Designing a minibinder for a mycolicibacterial PASTA domain protein

The most distinctive residue at this site is a cysteine at the very end of the target chain, near a patch of strands and loops. The target is a PASTA domain-containing protein from an unclassified Mycolicibacterium, possibly just one domain of it, and the binder has 81 residues. All structures and binding outcomes here are computed, and none is measured.

Target: MKFCAPFAASVLMAGGLLFAGPATAAGDDATETWTMPDVTGKTLAQAQSAIAGLSDDVTFRTVSTDMTGYARPQLSAPSWTVCATAPRPGGTITAKTTVIFGVVRLHSEPC

Starting binder: DEEFENLLEQAEEFAEQAVKYQKKPEGVSKGEISLKYSKSPGNSSFAYSLRKGDKTYRLNINLTKEDDNLKLRFTIKKDED

In silico complex, binder last:
């Protein structure tokens, strides 16, 4: 006998949450989280794509900075190597998290 | 502001890694750290003075919010003999 996965009944209380700003979804893990991928050793372009690929719906904010401390601008993402991230690999990302990439010049500067 | 405070936590974690990058042979510790912090609307600045052995590292992290974009500028000066 075949059965489809039944849709679990969700209890949604429309009237109970008007004072909490936007309605809060019922559930134990209402805040969606993602795991920071390990992009160390990849180019900045690849790291940016990996973060963008975590969700079709959420656009994550990222910033990059020169790890050497010379404050060189990252004008071409394929030309930089990611040596550090915040959150660290395996860390937790939410929709409010800003991801930081610490980068150096590809080929000329080692991690 | 909530976004700025979240970025501040990430910037501090980044700073620890950046200092380790500068001192790879022994790893990095926060032993003799002098911290200077300043904040203004839309702009926060941290200055670290980290001393290990006979070398002094001065790190500056500048967090700027520009038109809903966050910008992080990191500079470091190494004291080399």
């Amino acid at each position: 006998m075949k059965f489809c996965a039944p849709f679990a009944a969700s209890v949604l209380m429309a009237g109970g949450l008007l004072f909490a700003g936007p309605a809060t979804a019922a559930g134990d893990d209402a805040t969606e989280t993602w795991t920071m991928p390990d992009v160390t050793g990849k180019t900045l372009a690849q790291a940016q794509s990996a973060i963008a690929g975590l969700s079709d719906d959420v656009t994550f904010r990222t910033v990059s900075t020169d790890m050497t401390g010379y404050a060189r601008p990252q004008l071409s993402a394929p030309s930089w190597t990611v040596c550090a991230t915040a959150p660290r690999p395996g860390g937790t990302i939410t929709a409010k998290t800003t991801v930081i990439f610490g980068v150096v010049r590809l080929h000329s500067e080692p991690c | 502001d909530e976004e700025f405070e979240n970025l501040l936590e990430q910037a501090e974690e980044f700073a620890e890694q950046a200092v380790k990058y500068q001192k790879k042979p022994e790893g990095v510790s926060k032993g003799e750290i002098s911290l200077k912090y300043s904040k203004s609307p839309g702009n926060s600045s941290f200055a670290y003075s980290l001393r290990k052995g006979d070398k002094t590292y001065r790190l500056n992290i500048n967090l700027t919010k520009e038109d809903d974009n966050l910008k992080l500028r990191f500079t470091i000066k190494k004291d080399e003999d």

The binder lays its first helix across the target's I100, G102 and M67, reaching that terminal C111, while its fourth strand runs alongside the target's T65 and G69. Mutations are always in the binder, and each step builds on the running best.

Step 1. L7A, F14M and K20E come together. L7 rests on the target's T98, F14 covers T65, M67, I100 and G102, and K20 sits near the similarly charged R88. Set against the starting design, the variant is predicted to be a stronger binder, and it becomes the running best. A7 still reaches T98, M14 shifts toward the target's A84 to A86 and I100 to G102, and E20 has no lasting partner. Removing the repulsion with R88 may help, though no mutation is isolated.

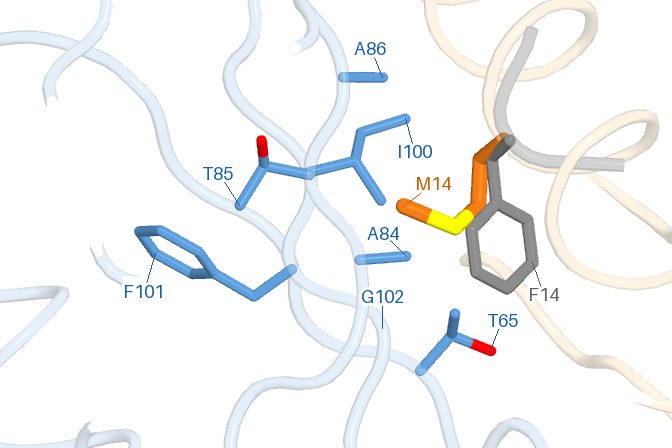
F14M, old side chain gray and new one orange, with the target's T65, A84 to A86 and I100 to G102 in blue. Dashes in these pictures mark polar contacts in a single prediction; a bond that most other predictions lack is treated as absent in the text.

Step 2. The mutations are M14L, K30P, L63F and F74L. M14 occupies the patch just described, F74 skims the target's T65 to A71, and K30 and L63 are off the interface. I'd call this set a predicted loser for binding. L14 no longer reaches A86 or F101, and L74 leans on T65. The binder's D68 and L72 lose backbone hydrogen bonds to the target's R61 and T65, so disturbed strand pairing may be the cost.

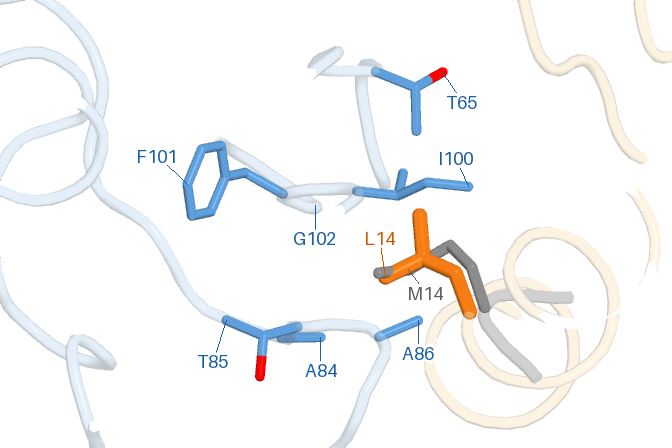
M14L beside the target's A84 to A86 and I100 to G102.

Step 3. Next are E2W, E13D, Q17S and Y21F. E2 and E13 form salt bridges with the target's K96 and R88. Q17 hydrogen-bonds to the backbone of T85, and Y21 to that of P110 while covering M67, T68, V104 and C111. In the modelled complex, this is a strongly affinity-reducing change, with no reliable pose. Serine is shorter than glutamine and phenylalanine lacks tyrosine's hydroxyl, so both hydrogen bonds are plausible casualties.

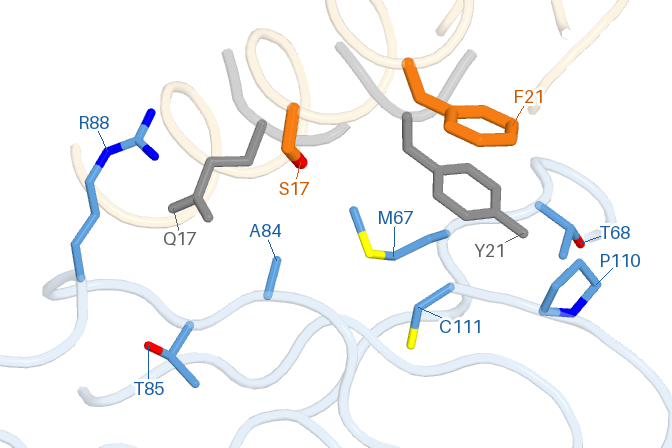
Y21F and Q17S, laid onto the earlier pose, near the target's M67, T85, R88, P110 and C111.

Step 4. M14F is built from the running best, replacing the methionine over the target's A84 to A86 and I100 to G102. It is predicted to be much the stronger binder and is carried forward. The ring returns to T65, M67, I100 and G102, while the binder's E13 and E16 gain interactions with R88. A flat ring probably suits the space over a glycine. This also suggests that step 1 owes its gain to L7A, K20E or both.

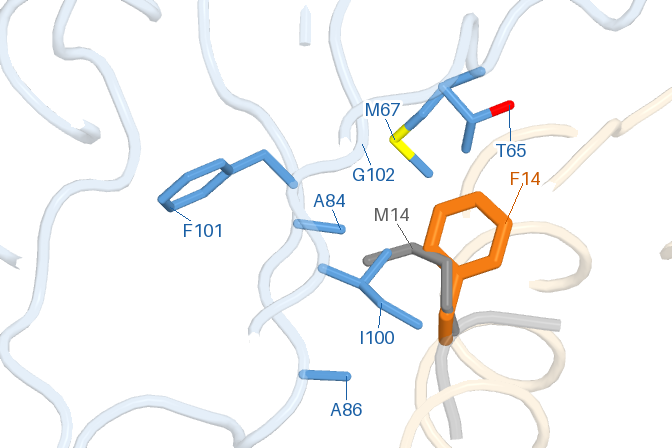
M14F with the target's T65, M67, I100 and G102.

Step 5. Q10R replaces a glutamine lying against the target's A86, P87, T97 and I100. The modelled arginine form performs worse than the running best. It touches the same residues, so the contacts don't explain the drop, although a positive charge near the target's R88 could be unwelcome.

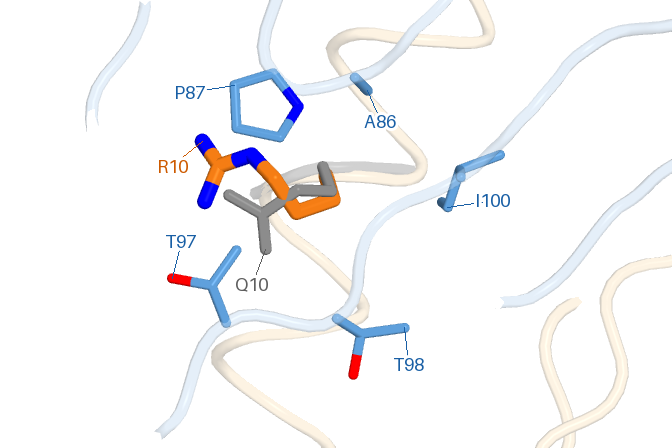
Q10R against the target's A86, P87, T97 and I100.

Step 6. This step combines E3S, E13Y, F14Y and K24E. E3 and E13 pair with the target's R61 and R88, F14 lies over I100 and G102, and K24 hydrogen-bonds to the backbone of C111. Predicted affinity moves sharply downward. Both salt bridges go, as does the one from the binder's E16, and E24 lets go of C111. Y14 keeps the phenylalanine's contacts but may bury its hydroxyl poorly. Any of these could contribute.

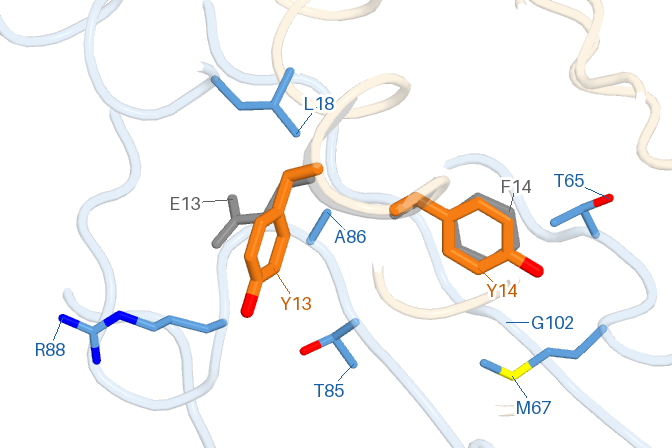
F14Y and E13Y near the target's T65, M67, A86, R88 and G102, with the old binder laid onto the new pose.

Step 7. F14M returns, with A18I, R58Y and F74T. F14 is over the target's G102, A18 only grazes M67, R58 is off the interface, and F74 lies on M67 and G69. The variant is a stronger binder by prediction and takes over as the running best. M14 moves toward A84 to A86, I18 settles on M67, and T74 hydrogen-bonds to T65 through both backbone and side chain. Since phenylalanine beat methionine in step 4, the accompanying mutations probably supply the gain, perhaps by covering M67 and securing the strand.

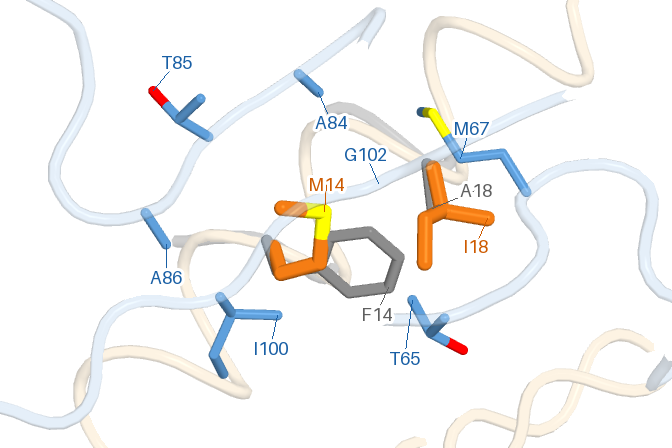
F14M and A18I with the target's M67, A84 to A86, I100 and G102.

Step 8. K71R changes a lysine that just brushes the target's V63. I'd call it a loser for predicted binding. R71 finds no steady partner, and the neighboring L70 comes off the target's V63 and T98. The cost may therefore be indirect, through the way the strand sits.

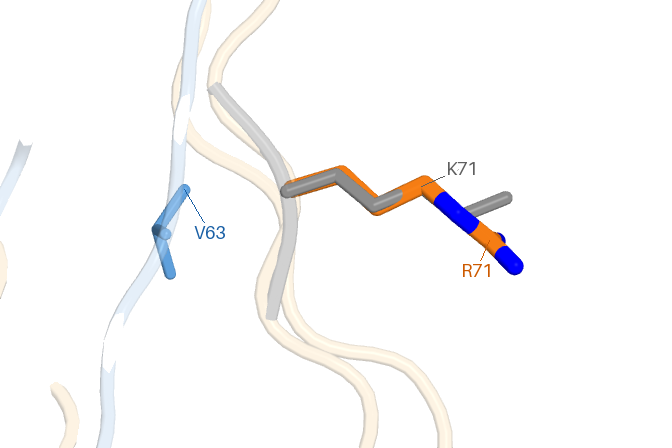
K71R near the target's V63.

Step 9. The mutations are E2M, E3D, E13L and P25K. The glutamates form salt bridges with the target's K96, R61 and R88, respectively, and P25 makes no steady contact. For the complex, this is computed to be an affinity-enhancing change, and all four are kept. The salt bridges disappear, but L13 lies against A86 and R88, and K25 takes over from K24 in hydrogen-bonding to the backbone of C111, also packing against it. Replacing proline may steady the helix end too. Together, these gains appear to outweigh the lost charge pairs.

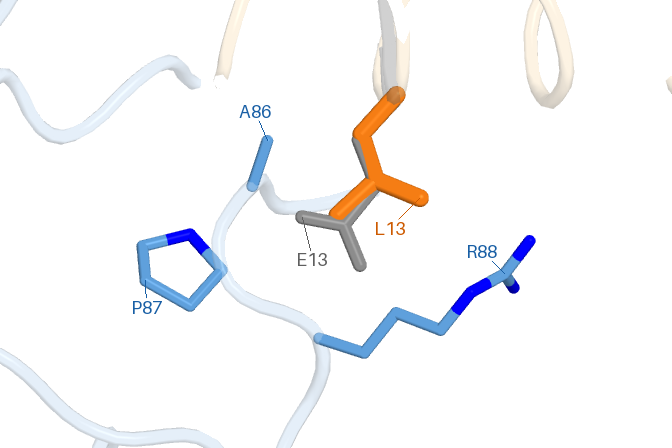
E13L beside the target's A86, P87 and R88.

Step 10. I18K, Y21L and K71E are tried together. I18 and Y21 share the target's M67, Y21 also reaches V104, P110 and C111, and K71 grazes V63. Built from the running best, the variant is predicted to be much the weaker binder. K18 stays on M67 and bonds to its backbone, E71 has no partner, and L21 hardly reaches M67 or C111. Losing tyrosine's broad ring and its hydrogen bond is my main suspect.

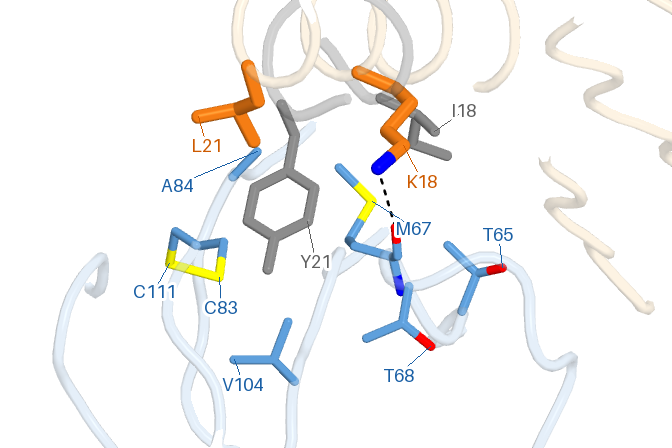
Y21L and I18K with the target's M67, V104 and C111.

Step 11. Here the set is A7L, L70W, T74I and I76N. A7 touches the target's T98, L70 lies on R61 and T98, and T74 and I76 hydrogen-bond to T65 and G69. This form is expected to perform far worse than the running best. L7 keeps T98, but W70 scarcely meets R61, and I74 and N76 touch their partners without those hydrogen bonds. Weakened strand pairing is a likely cause.

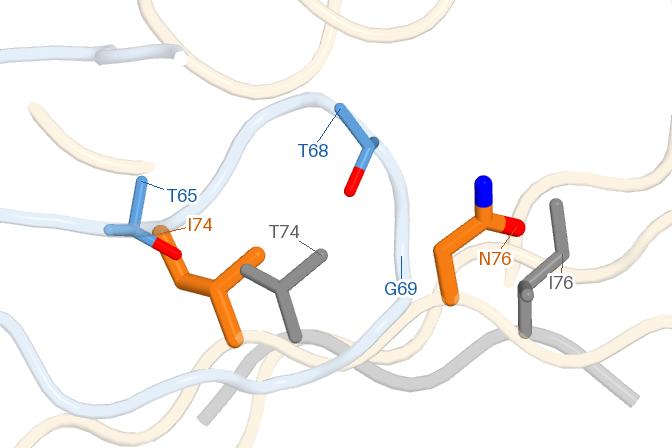
T74I and I76N by the target's T65, T68 and G69, with the old binder laid onto the new pose.

Step 12. A11S, L70M and T75N alter an alanine grazing the target's I100, the leucine on R61 and T98, and a threonine skimming G69 and A71. Under these mutations, computed affinity moves downward. S11 and N75 remain marginal, M70 trades T98 for V63, and the binder's K25 loses C111. The methionine may seat the binder a little differently, but it isn't isolated.

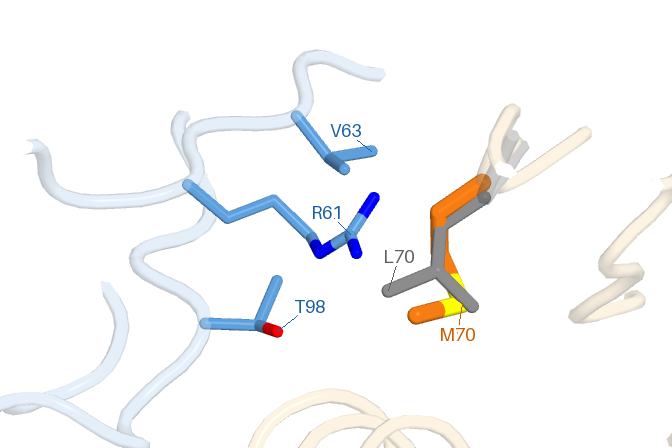
L70M with the target's R61, V63 and T98.

Step 13. This one has A11I, L13F, M14K and T75V. L13 lies on the target's A86 and R88, M14 fills the patch by I100 and G102, and A11 and T75 only brush I100 and G69/A71. Set against the running best, it is predicted to be a far weaker binder, with no convincing pose. Burying a lysine in that largely nonpolar patch is probably costly, and isoleucine may crowd position 11.

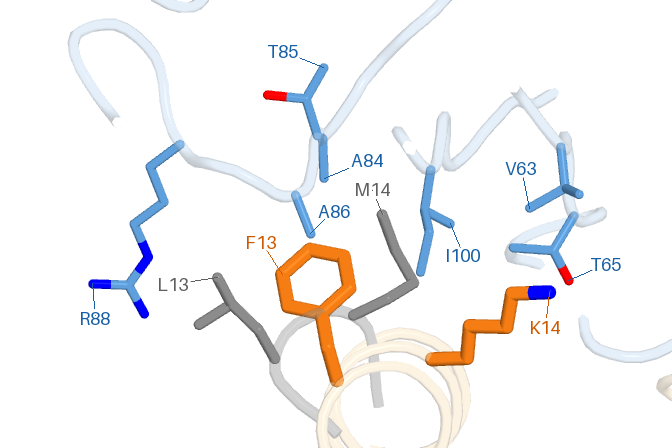
M14K and L13F near the target's A84 to A86, R88 and I100.

Step 14. The mutations are Q17L, L70D and T75L. Q17 touches the target's A84 and R88 and bonds to the backbone of T85, L70 lies on R61 and T98, and T75 skims G69 and A71. I'd call this a heavy loser in the prediction. The pose shifts, L17 keeps only A84, and D70 and L75 have no steady partners. Losing a polar anchor and a hydrophobic one together could explain the movement.

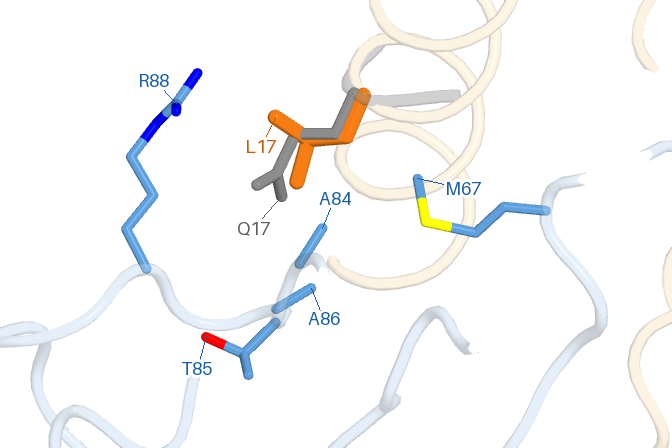
Q17L with the target's A84, T85 and R88.

Step 15. A7L, M14L, K25R and F46R change the residues on the target's T98, the I100 patch and C111, plus one away from the interface. This is a strongly affinity-reducing change in the model. L7 adds I100, L14 loses F101, R25 moves to P110, and the binder's L13 leaves A86 and R88. That departure also accompanies A7L in step 11, so the larger residue may nudge the helix. F46R could also disturb the binder's fold.

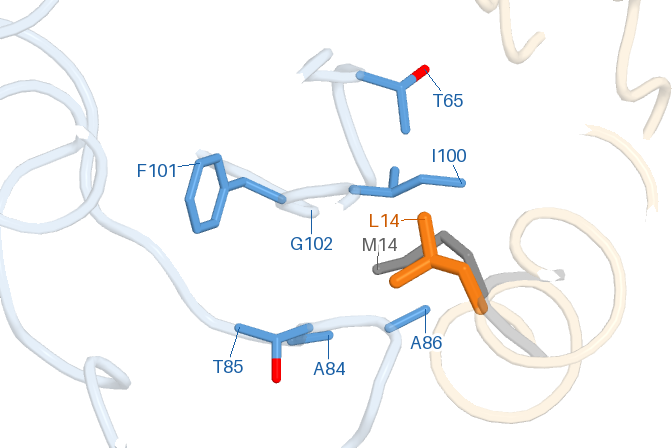
M14L over the target's A84 to A86 and I100 to G102.

Step 16. Next come Q10M, A11L, K24E and K25N. Q10 lies against the target's A86, P87, T97 and I100, A11 grazes I100, K24 grazes C111, and K25 bonds to it. Toward the target, the variant is predicted to be far weaker than its parent, and no dependable pose emerges. Crowding at position 11 is again possible, as is a poor charge match to the target's terminal carboxylate once both lysines are gone.

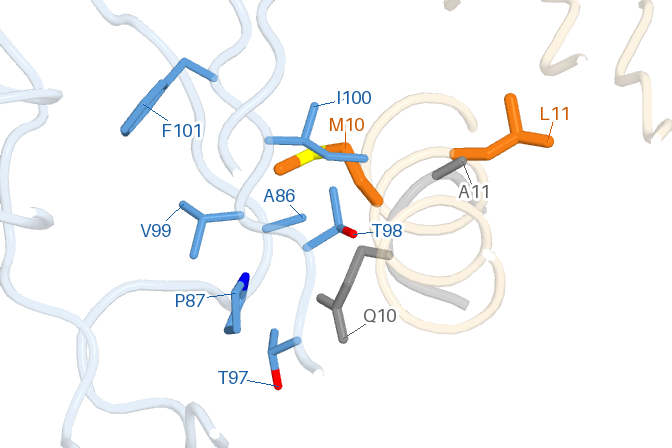
Q10M and A11L, laid onto the earlier pose, near the target's A86, P87, T97 and I100.

Step 17. L70V shortens the leucine on the target's R61 and T98. The modelled valine form performs worse than the running best. V70 only grazes R61, V63 and T98, and the binder's K25 loses C111. Leucine's extra reach seems to matter here.

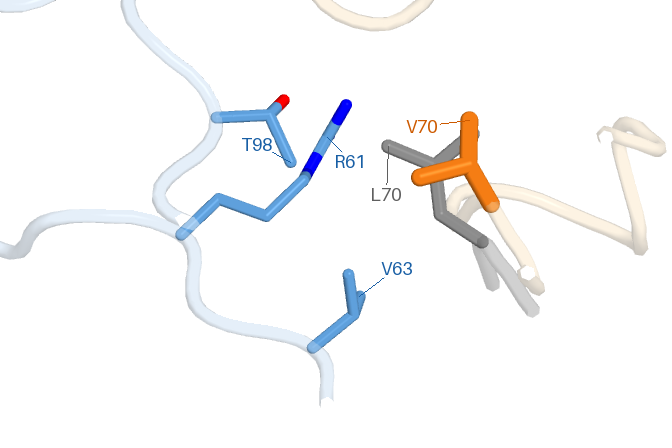
L70V with the target's R61, V63 and T98.

Step 18. Q22R, K25H and L72V come together. Q22 hydrogen-bonds to the target's backbone at M67 and T68, K25 to that of C111, and L72 pairs with T65 while touching I100. Expected affinity moves steeply downward. R22 holds only T68, H25 keeps the C111 bond, and V72 trades its contacts for V63. The binder's I76 also loses its bond to G69, again suggesting loosened strand pairing.

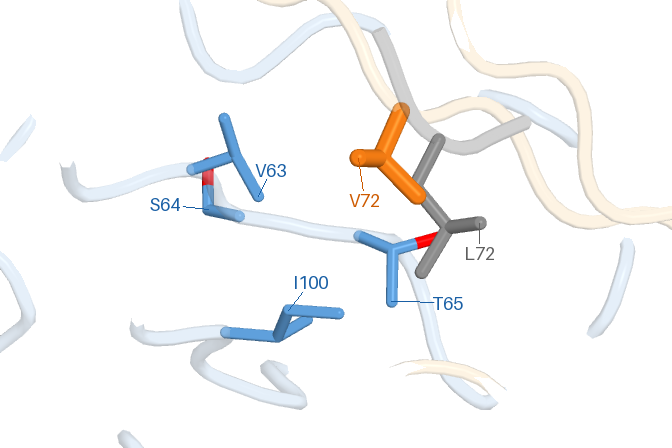
L72V beside the target's V63, T65 and I100.

Step 19. M14L alone replaces the methionine on the target's A84 to A86 and I100 to G102. The variant is predicted to be an equivalent binder, so the running best stays. L14 covers the same patch except F101, and its similar size and hydrophobicity probably suffice. The losses in steps 2 and 15 therefore more likely come from the other mutations.

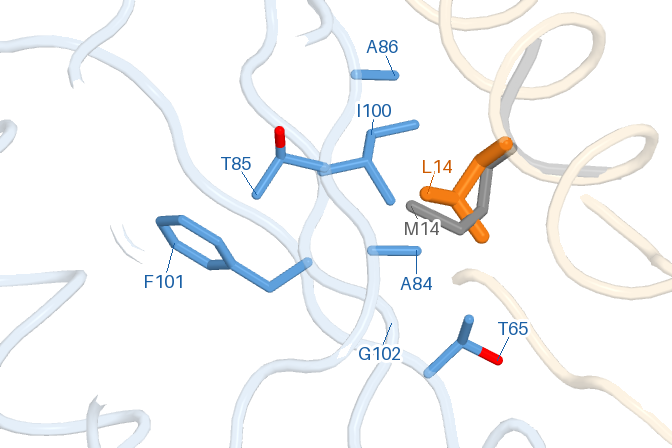
M14L against the target's A84 to A86 and I100 to G102.

The overall best is the design from step 9, predicted to bind far better than the start and with a confidently modelled interface. It carries E2M, E3D, L7A, E13L, F14M, A18I, K20E, P25K, R58Y and F74T.

Final binder: DMDFENALEQAELMAEQIVEYQKKKEGVSKGEISLKYSKSPGNSSFAYSLRKGDKTYYLNINLTKEDDNLKLRTTIKKDED

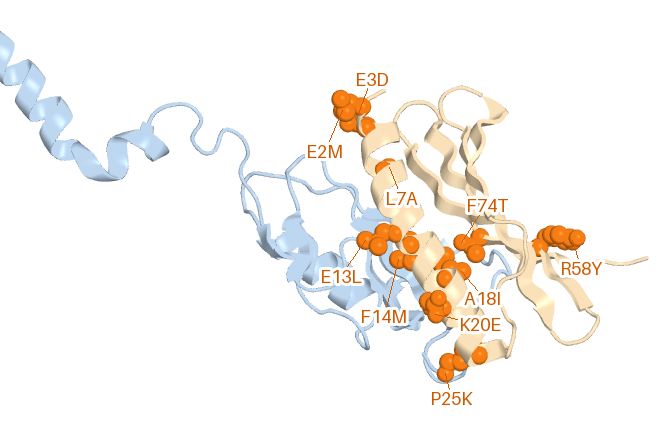
The final complex, target pale blue and binder pale orange, with side chains that differ from the start as orange spheres.

So what does this target want? On the binder's helix, the predictions favor a hydrophobic residue at 14 over the target's I100 and G102. Phenylalanine beats methionine in one background, and leucine matches methionine in another. They also favor Q10 over arginine. With support only from combined mutations, they favor small residues at 7 and 11, Q17 and Q22 for bonding to the target's backbone, I18 and Y21 around its M67, and K25 at its C111.

On the binder's strand, they favor leucine's reach at 70, lysine over arginine at 71, and L72, T74 and I76 keeping their hydrogen bonds to the target's T65 and G69. The salt bridges from positions 2, 3 and 13 appear replaceable. The things to avoid, going by these models, are a charge in the central nonpolar patch, positive charge near the target's R88, loss of the tyrosine at 21, and changes that unpair the strands.